Biochemist: What is the target, and where does the binder sit?

Structural biologist: It is a 10 kDa chaperonin from Planctomycetota. The site spans strands and loops, mixing hydrophobic and charged side chains. Structures and effects here all come from computation, not experiment.

Biochemist: The target sequence is MGTSSSNKSQIEVVEPIGSRVLIRKDEDKKITKVGIHLPDKIEIPTITGRIVSISAQVDRDEDYPIRQYDRVLFNPKHGVPVDFEGDNRLFVIPVEDVVAVFRRES

The starting antibody Fv is VH: DVQLQQSGAELVRPGASVKLSCKASGYNLKYVLEHWVKQTPVHGLEWIGAIVFYNGRTAYSQKFKGKATKTADKSSSTAYMELRSLTSEDSAVYYCTIRDLLIDRYNYWGQGTLVTVSS VL: DIVMTQSPKSMSMSVGERVTLSCKASENVGYDLSWYQQKPEQSPKLLIYGADKRHTGVPDRFTGSGSATDFTLTLSSVQAEDLADYYCGQDFDPPLTFGAGTKLELK

Predicted starting complex, target first:
Amino acid sequence: MGTSSSNKSQIEVVEPIGSRVLIRKDEDKKITKVGIHLPDKIEIPTITGRIVSISAQVDRDEDYPIRQYDRVLFNPKHGVPVDFEGDNRLFVIPVEDVVAVFRRES
Amino acid sequence: DVQLQQSGAELVRPGASVKLSCKASGYNLKYVLEHWVKQTPVHGLEWIGAIVFYNGRTAYSQKFKGKATKTADKSSSTAYMELRSLTSEDSAVYYCTIRDLLIDRYNYWGQGTLVTVSS
Amino acid sequence: DIVMTQSPKSMSMSVGERVTLSCKASENVGYDLSWYQQKPEQSPKLLIYGADKRHTGVPDRFTGSGSATDFTLTLSSVQAEDLADYYCGQDFDPPLTFGAGTKLELK
């Protein structure tokens, strides 16, 4: 009957808790599409990605106007990588490290 | 197993509307982005729009704004697309397809729904 | 909108031949490029995701490669069951867009 190291569910649920969000990092794209000028104080590698999930706490907080699927610029410094099937693009990030939300002009 | 079951073929008159459905089973829809794609021999595959199943947020191709409206019903695991003011150019096969925001490789397609607009 | 350009439009091949299909994006899509197979009277089926990763159950003869704007699907040895239309599509940025497809026919 299945081994502990090789028998995994095909679909897992990853829920951020506390003041956190789950982000899927973009590959090799760093240029913002809307030309937003970022504050000069952003001096470490900032990474773009897409919001996969938002904790219940963040979702209830009107001060964080981010939603599932938003494209964001974020600071990965305090991010916790989610090791999933060799996919190194998932991170749980404190919401305060989400720097900007990209929105398309309507 | 994951299945996307689309509603049946439609034969409709010009000027009418049609509401197509796509029911998902065997999959957790919390992370799902559900799309609709139009296929014709002339234009190939054309993206119509998408809905984030869990929060109802939509996006549409500019070509289909005003033509298509997407909604989702979490309790029945069903997404809908209404096409309005139909013309012969709307005759096509319409597919629903899902992608998972968490798991990059999960992409499933429904069987397609033929819409025929005839006078 | 990101325009996806596929070539050739069609090709006729014999069983066992090597086939190379091209897909070019008008903008950098990184690795967010998928390849789909559509057999007659069927819905599209995912073959390759992330530019070069085979979906579960896809034979080893299918190989995806490329990044940024230039992508290739290679069949190392075409089989009779590979008769289909092949599409590339980007899912980096809405609106999602697809190439016009390449029709693979057997001689």

Numbering is sequential along each chain. H: and L: mark the binder's heavy and light chains, and unprefixed residues are the target's.

What do H:aspartate 104 to leucine and L:aspartate 32 to tyrosine do to binding?

Structural biologist: It is predicted to strengthen, making this the incumbent. The aspartates, in CDR-H3 and CDR-L1, formed salt bridges with Arg89. In a shifted pose, their replacements rest against Arg24. Covering that arginine may be worth more than exposed charge pairs, though neither swap is tested alone.

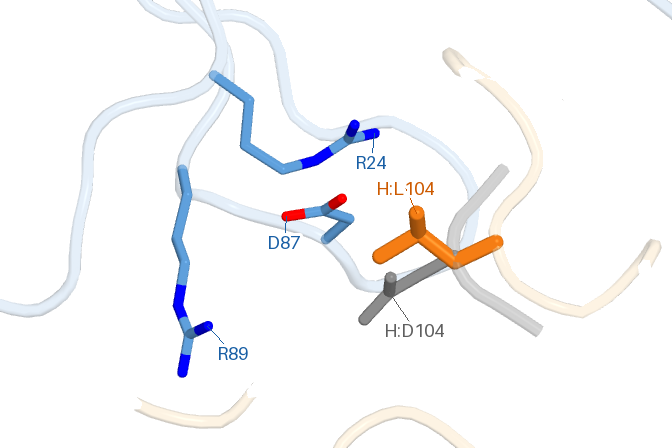
H:Asp104 to leucine near Arg24 and Arg89, with the old side chain gray, the new one orange and target residues blue. In every panel, a dashed line is a polar contact in that particular model; the discussion ignores those that don't recur across predictions.

Biochemist: With H:leucine 33 to glutamine, H:arginine 57 to glycine and H:leucine 104 to alanine, is the binder stronger or weaker?

Structural biologist: Weaker, by prediction, with no reliable placement. The leucines lay against Tyr69 and Arg24, while H:Arg57 in CDR-H2 bonded to Asp70 and the Gln68 backbone. Smaller or more polar replacements plausibly give up too much.

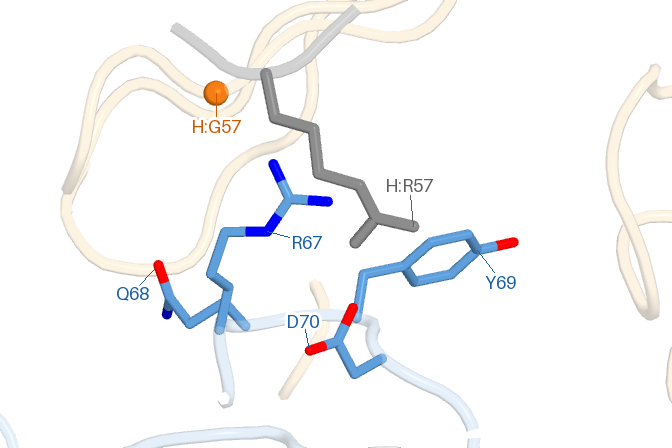
H:Arg57 to glycine near Gln68 and Asp70.

Biochemist: Are H:leucine 102 to arginine, H:arginine 105 to methionine and L:phenylalanine 92 to tryptophan worth making?

Structural biologist: Probably not; predicted binding falls sharply and the pose is uncertain. H:Leu102 sat among Val13, Val52 and Phe84, an unwelcoming place for a charge. But H:Arg105 also paired with Glu85, and the L:Phe92 backbone bonded to Arg50, so the blame may be shared.

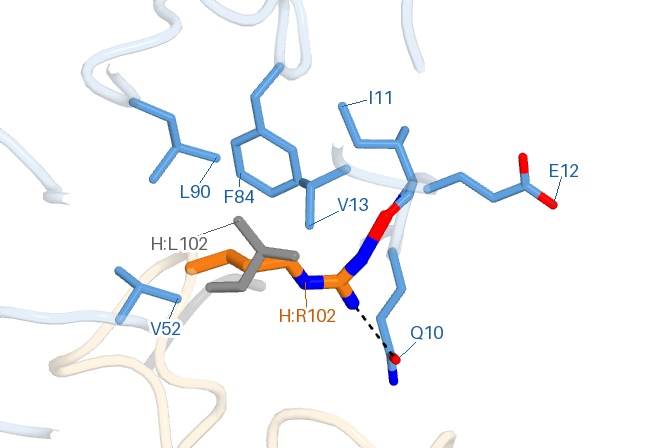
H:Leu102 to arginine near Val13, Val52 and Phe84.

Biochemist: Do H:leucine 102 to serine, H:isoleucine 103 to methionine and L:phenylalanine 92 to tyrosine leave binding unchanged?

Structural biologist: No, it is predicted to drop steeply, without a dependable pose. Serine would leave the hydrophobic patch around H:Leu102 poorly covered. That is a plausible cause, but L:Phe92 changes again, as does H:Ile103, which touched Ile11 and Phe84.

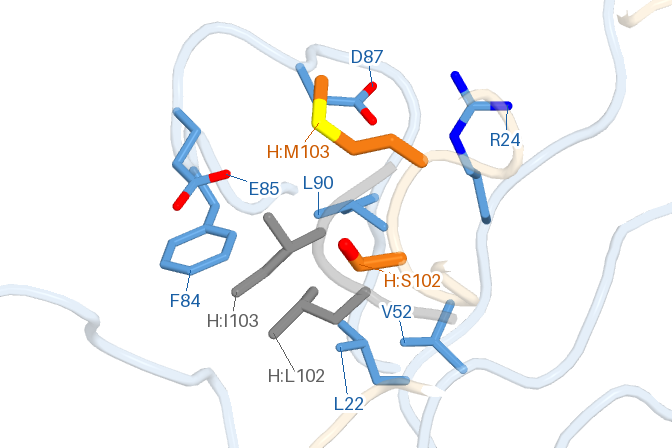
H:Leu102 to serine and H:Ile103 to methionine near Val52 and Phe84.

Biochemist: What follows from H:leucine 104 to lysine alone?

Structural biologist: Much weaker predicted binding, and no trustworthy pose. The leucine lay against Arg24, so lysine would probably bring positive charges together. This loss belongs to a single swap.

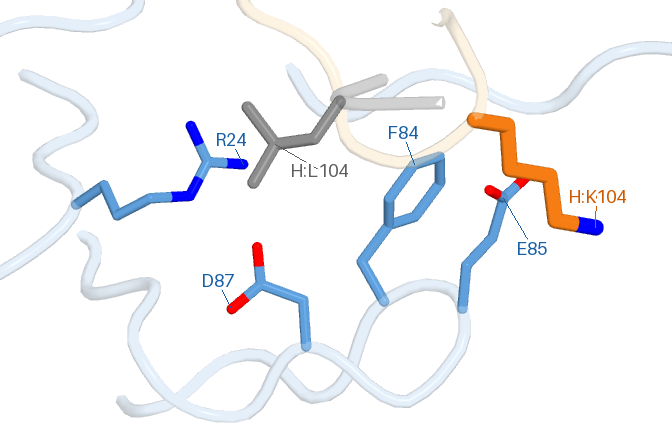
H:Leu104 to lysine near Arg24 and Asp87, with the variant laid onto the earlier pose.

Biochemist: Would you call H:arginine 57 to tyrosine with H:leucine 101 to alanine stronger or weaker?

Structural biologist: Far weaker in the prediction, which finds no convincing arrangement. H:Leu101 in CDR-H3 covered Gln68 and Tyr69, and alanine likely falls short of them. Tyrosine also cannot keep the salt bridge from H:Arg57 to Asp70.

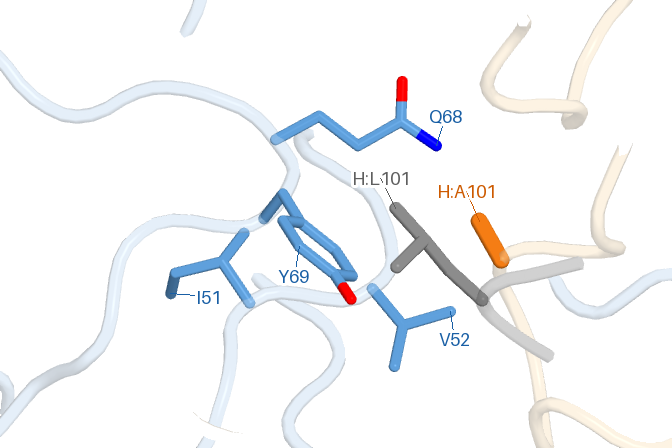
H:Leu101 to alanine near Gln68 and Tyr69.

Biochemist: Is it worth trying H:leucine 33 to alanine with H:leucine 104 to valine?

Structural biologist: Probably not; a large loss is predicted, and the placement is unsettled. Both swaps stay hydrophobic but shorten the side chain, suggesting that reach toward Tyr69, Arg24 or both matters.

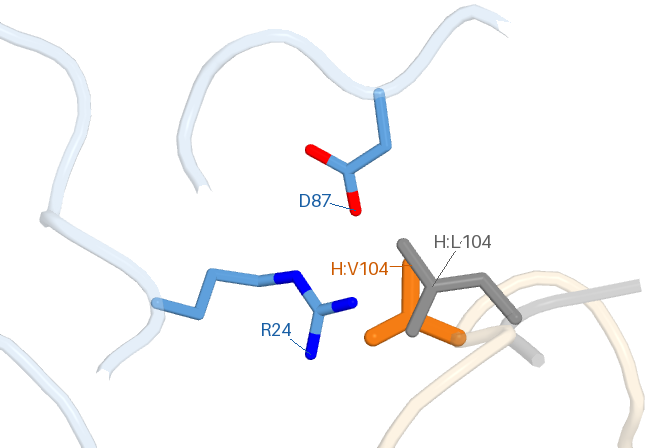
H:Leu104 to valine near Arg24 and Asp87.

Biochemist: Does binding stay put with H:tyrosine 31 to phenylalanine, H:tyrosine 54 to arginine and H:arginine 105 to asparagine?

Structural biologist: Yes, it is predicted to be about the same. H:Phe31 in CDR-H1 extends its contact from Ser53 to Val13, Glu15 and Val52. H:Arg54 pairs with Glu15 and bonds to Ser53, where tyrosine had no lasting partner. However, H:Asn105 gives up the Glu85 salt bridge and L:Tyr32 leaves Arg24 for Asp26. Gains and losses may cancel, and the incumbent stays.

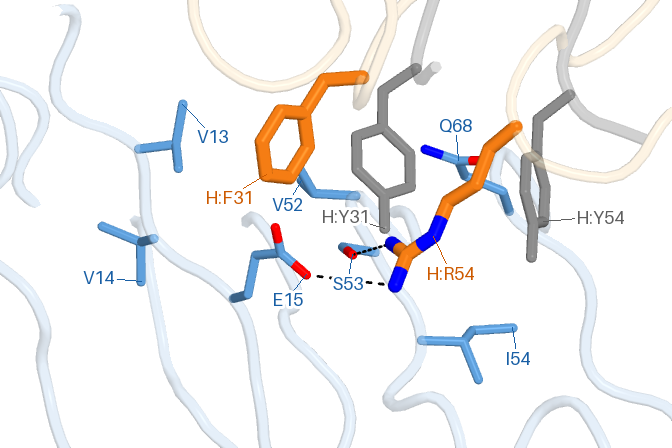
H:Tyr31 to phenylalanine and H:Tyr54 to arginine near Val13, Glu15 and Ser53.

Biochemist: What consequence does L:aspartate 93 to asparagine have?

Structural biologist: Essentially none is predicted, so it is not kept. This CDR-L3 aspartate formed salt bridges with Arg50 and Arg104, whereas asparagine only grazes Arg50 and Arg71. Those charge pairs apparently add little overall.

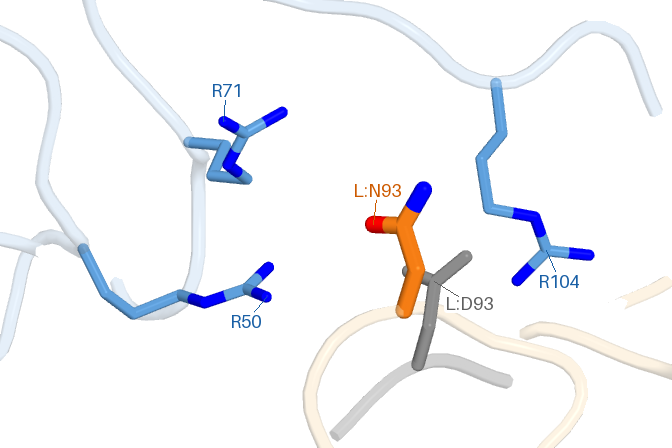
L:Asp93 to asparagine near Arg50, Arg71 and Arg104.

Biochemist: Stronger or weaker with H:lysine 30 to alanine, H:valine 52 to serine and H:tyrosine 54 to lysine?

Structural biologist: Weaker, as modelled. H:Lys54 takes over the Glu15 salt bridge from H:Lys30, and H:Ser52 hydrogen-bonds to Gln68, which valine simply leaned on. But the pose moves, separating H:Leu33 from Tyr69 and H:Arg57 from Gln68 and Asp70. The new contacts seem not to compensate.

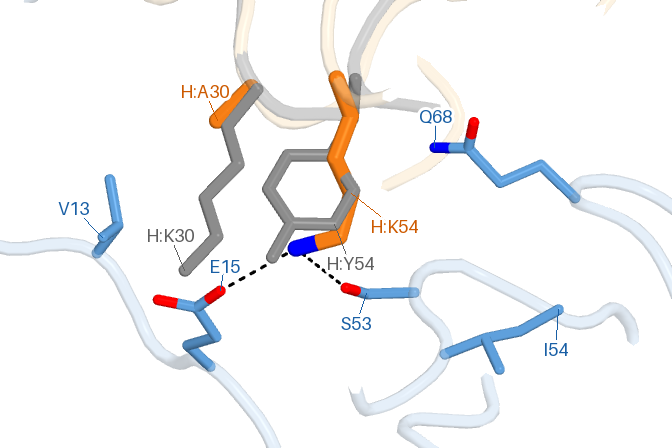
H:Tyr54 to lysine and H:Lys30 to alanine near Glu15 and Gln68, with the old binder laid onto the new pose.

Biochemist: Would H:tyrosine 31 to leucine, H:leucine 101 to isoleucine and L:glutamate 27 to tryptophan pay off?

Structural biologist: Probably not; predicted binding is far lower, with no credible pose. H:Tyr31 touched Ser53, and L:Glu27 had no regular partner. Isoleucine branches closer to the backbone than H:Leu101 and might fit Gln68 and Tyr69 poorly, but the cause is unresolved.

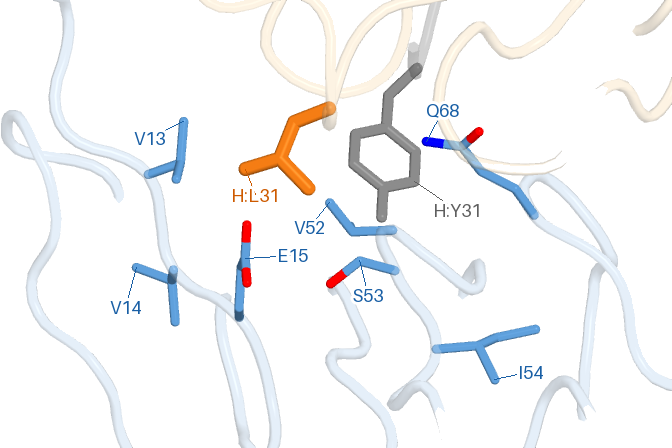
H:Tyr31 to leucine near Val13, Val52 and Ser53.

Biochemist: Does L:aspartate 93 to serine leave binding unchanged?

Structural biologist: No, predicted binding rises, and this becomes the incumbent. Serine trades the salt bridges for a hydrogen bond to Arg104. The pose shifts: L:Glu27 pairs with Arg104 and H:Tyr31 reaches Val52, while L:Tyr32 leaves Arg24. Since asparagine brought no gain, removing the charge seems insufficient; serine's small size may permit the adjustment.

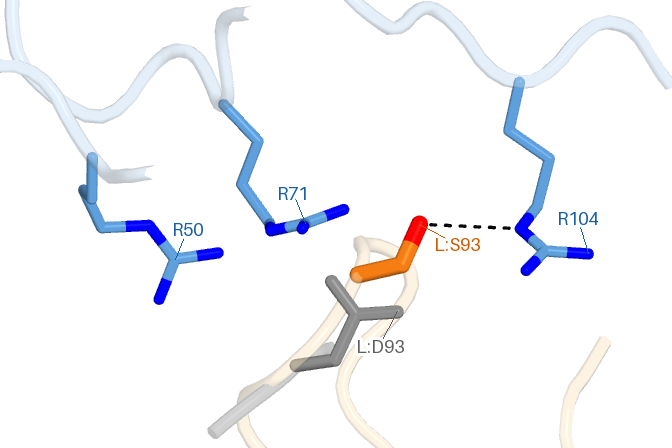
L:Asp93 to serine near Arg50, Arg71 and Arg104.

Biochemist: What comes of H:leucine 33 to phenylalanine, H:isoleucine 103 to leucine and H:leucine 104 to phenylalanine?

Structural biologist: Binding is predicted to weaken. H:Phe33 keeps Tyr69, and H:Leu103 adds Arg24, Glu85 and Asp87 to its Phe84 contact. But H:Phe104 meets Tyr69 instead of Arg24, H:Leu101 loses its backbone bond to Arg24, and H:Leu102 loses Val13. The extra bulk may unseat CDR-H3.

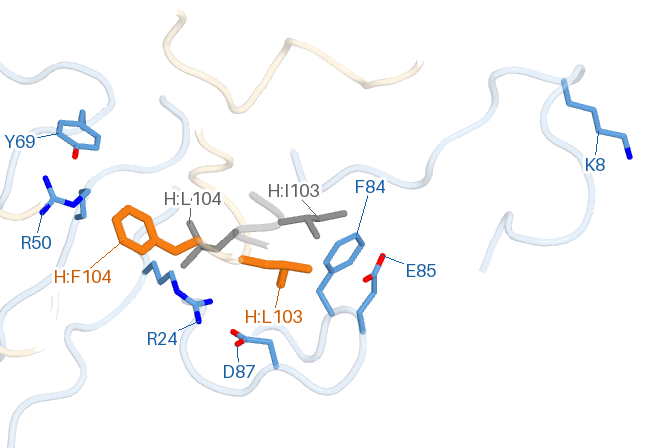
H:Ile103 to leucine and H:Leu104 to phenylalanine near Arg24, Tyr69 and Phe84.

Biochemist: Is the binder stronger or weaker with H:asparagine 28 to tyrosine, H:tyrosine 31 to histidine and H:arginine 57 to histidine?

Structural biologist: Stronger, by prediction, so it is the new incumbent. H:Arg57 had come to lie against Arg67, and histidine keeps that contact, probably with less repulsion. The other contacts do not explain the gain: H:Tyr28 only brushes Glu15, and H:His31 keeps Val13 but loses the tyrosine's contacts with Val14, Val52 and Ser53.

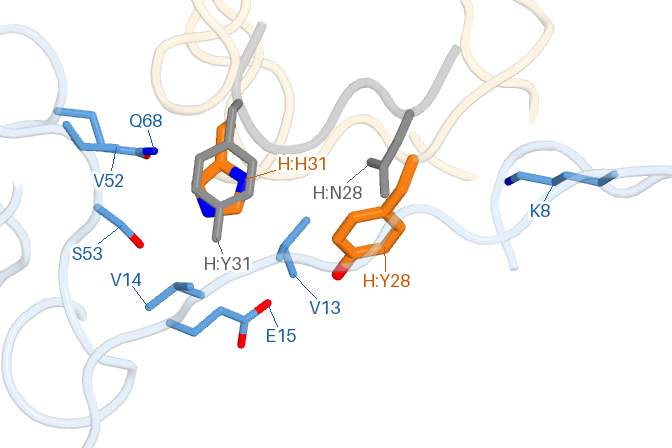
H:Tyr31 to histidine and H:Asn28 to tyrosine near Val13, Glu15 and Val52.

Biochemist: Are H:valine 52 to serine, H:arginine 99 to glutamine and H:isoleucine 103 to arginine worthwhile?

Structural biologist: Probably, yes; a gain is predicted, and all three carry forward. H:Ile103 had little contact left, whereas arginine lies along Phe84, pairs with Glu85 and bonds to the Glu12 backbone, suiting this partly acidic edge. H:Ser52 bonds to Gln68, and H:Gln99 rests on Tyr69 instead of hydrogen-bonding to it. No swap earns sole credit, and the same serine appeared in a design predicted to be weaker.

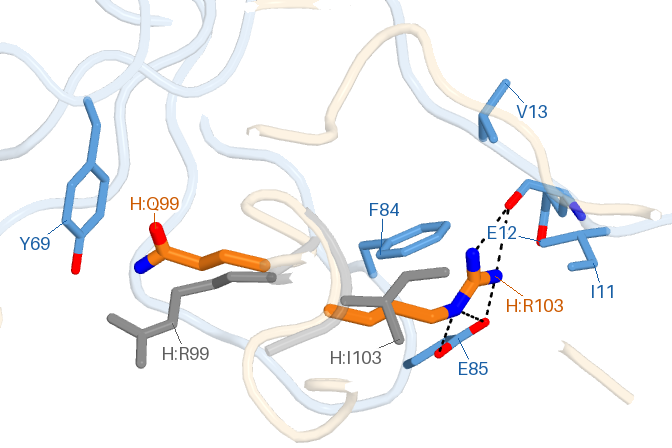
H:Ile103 to arginine and H:Arg99 to glutamine near Glu12, Tyr69, Phe84 and Glu85.

Biochemist: Is binding unaffected by H:leucine 102 to phenylalanine with L:glutamate 27 to threonine?

Structural biologist: No, it is predicted to fall. The ring reaches Val14, Leu22 and Leu90 but loses Val52, and neighboring H:Arg103 no longer lies against Glu85. Threonine in CDR-L1 forfeits the Arg104 salt bridge. Either swap could be responsible.

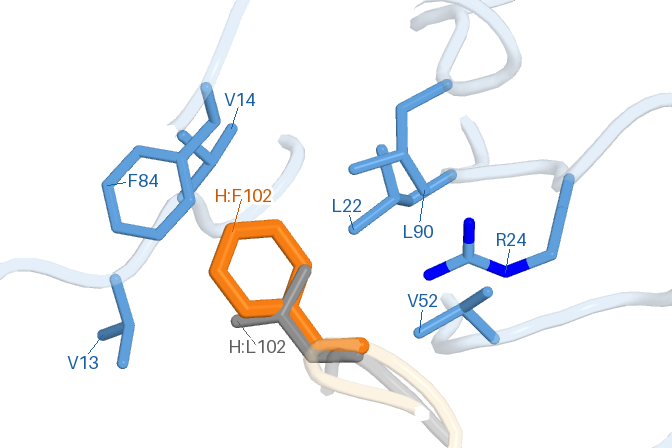
H:Leu102 to phenylalanine near Val14, Leu22, Val52 and Leu90.

Biochemist: What is the effect of H:tyrosine 28 to proline with H:leucine 104 to tyrosine?

Structural biologist: Weaker predicted binding. Proline keeps Val13 and adds Ile11, but cannot make the tyrosine's hydrogen bond to Glu15. H:Tyr104 still covers Arg24, yet H:Leu102 slips off Val52 and H:Tyr54 off Ile54. The lost bond or a disturbed fit could account for it.

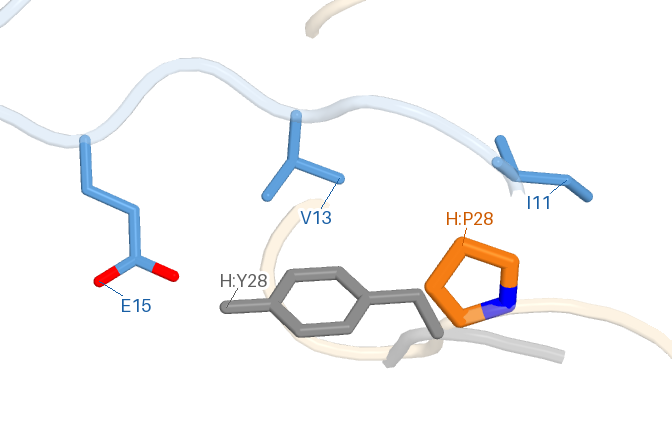
H:Tyr28 to proline near Ile11, Val13 and Glu15.

Biochemist: Which design is best overall?

Structural biologist: The one that introduces H:Ser52, H:Gln99 and H:Arg103. It also retains H:Tyr28, H:His31, H:His57, H:Leu104, L:Tyr32 and L:Ser93. It is predicted to bind far better than the start, with a confidently modelled interface.

Its sequence is VH: DVQLQQSGAELVRPGASVKLSCKASGYYLKHVLEHWVKQTPVHGLEWIGAISFYNGHTAYSQKFKGKATKTADKSSSTAYMELRSLTSEDSAVYYCTIQDLLRLRYNYWGQGTLVTVSS VL: DIVMTQSPKSMSMSVGERVTLSCKASENVGYYLSWYQQKPEQSPKLLIYGADKRHTGVPDRFTGSGSATDFTLTLSSVQAEDLADYYCGQDFSPPLTFGAGTKLELK

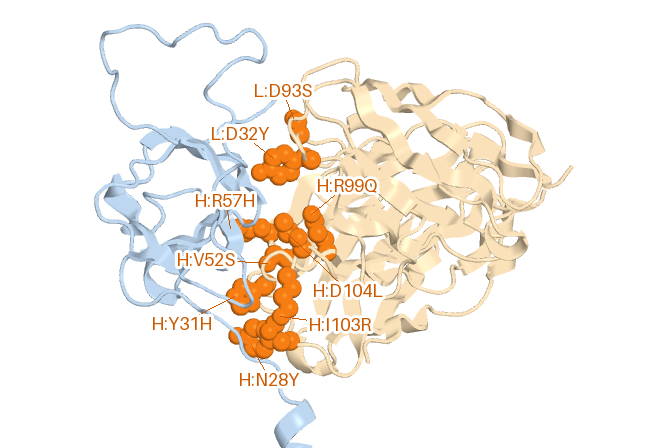
The final complex, with the target pale blue, the binder pale orange and side chains that differ from the start as orange spheres.

Biochemist: So what does this target want from a binder?

Structural biologist: The predictions favor a core of leucines: H:Leu101 against Val52, Gln68 and Tyr69, H:Leu102 among Val13, Val52 and Phe84, H:Leu104 on Arg24, and H:Leu33 on Tyr69. Replacing these in the incumbent always lowers predicted binding, though usually alongside other swaps.

Around that core, they favor matched polar partners: H:Lys30 and H:Tyr28 for Glu15, H:Arg103 for Glu85, H:Ser52 for Gln68 and L:Glu27 for Arg104. L:Tyr32 and L:Phe92 supply rings near Tyr69 and Arg71, and a small serine suits L:93.

They argue against positive charge beside Arg24, more tentatively beside Arg67, and against shrinking or enlarging the core leucines. A salt bridge is not automatically worth keeping, since the fit of the whole interface seems to matter more.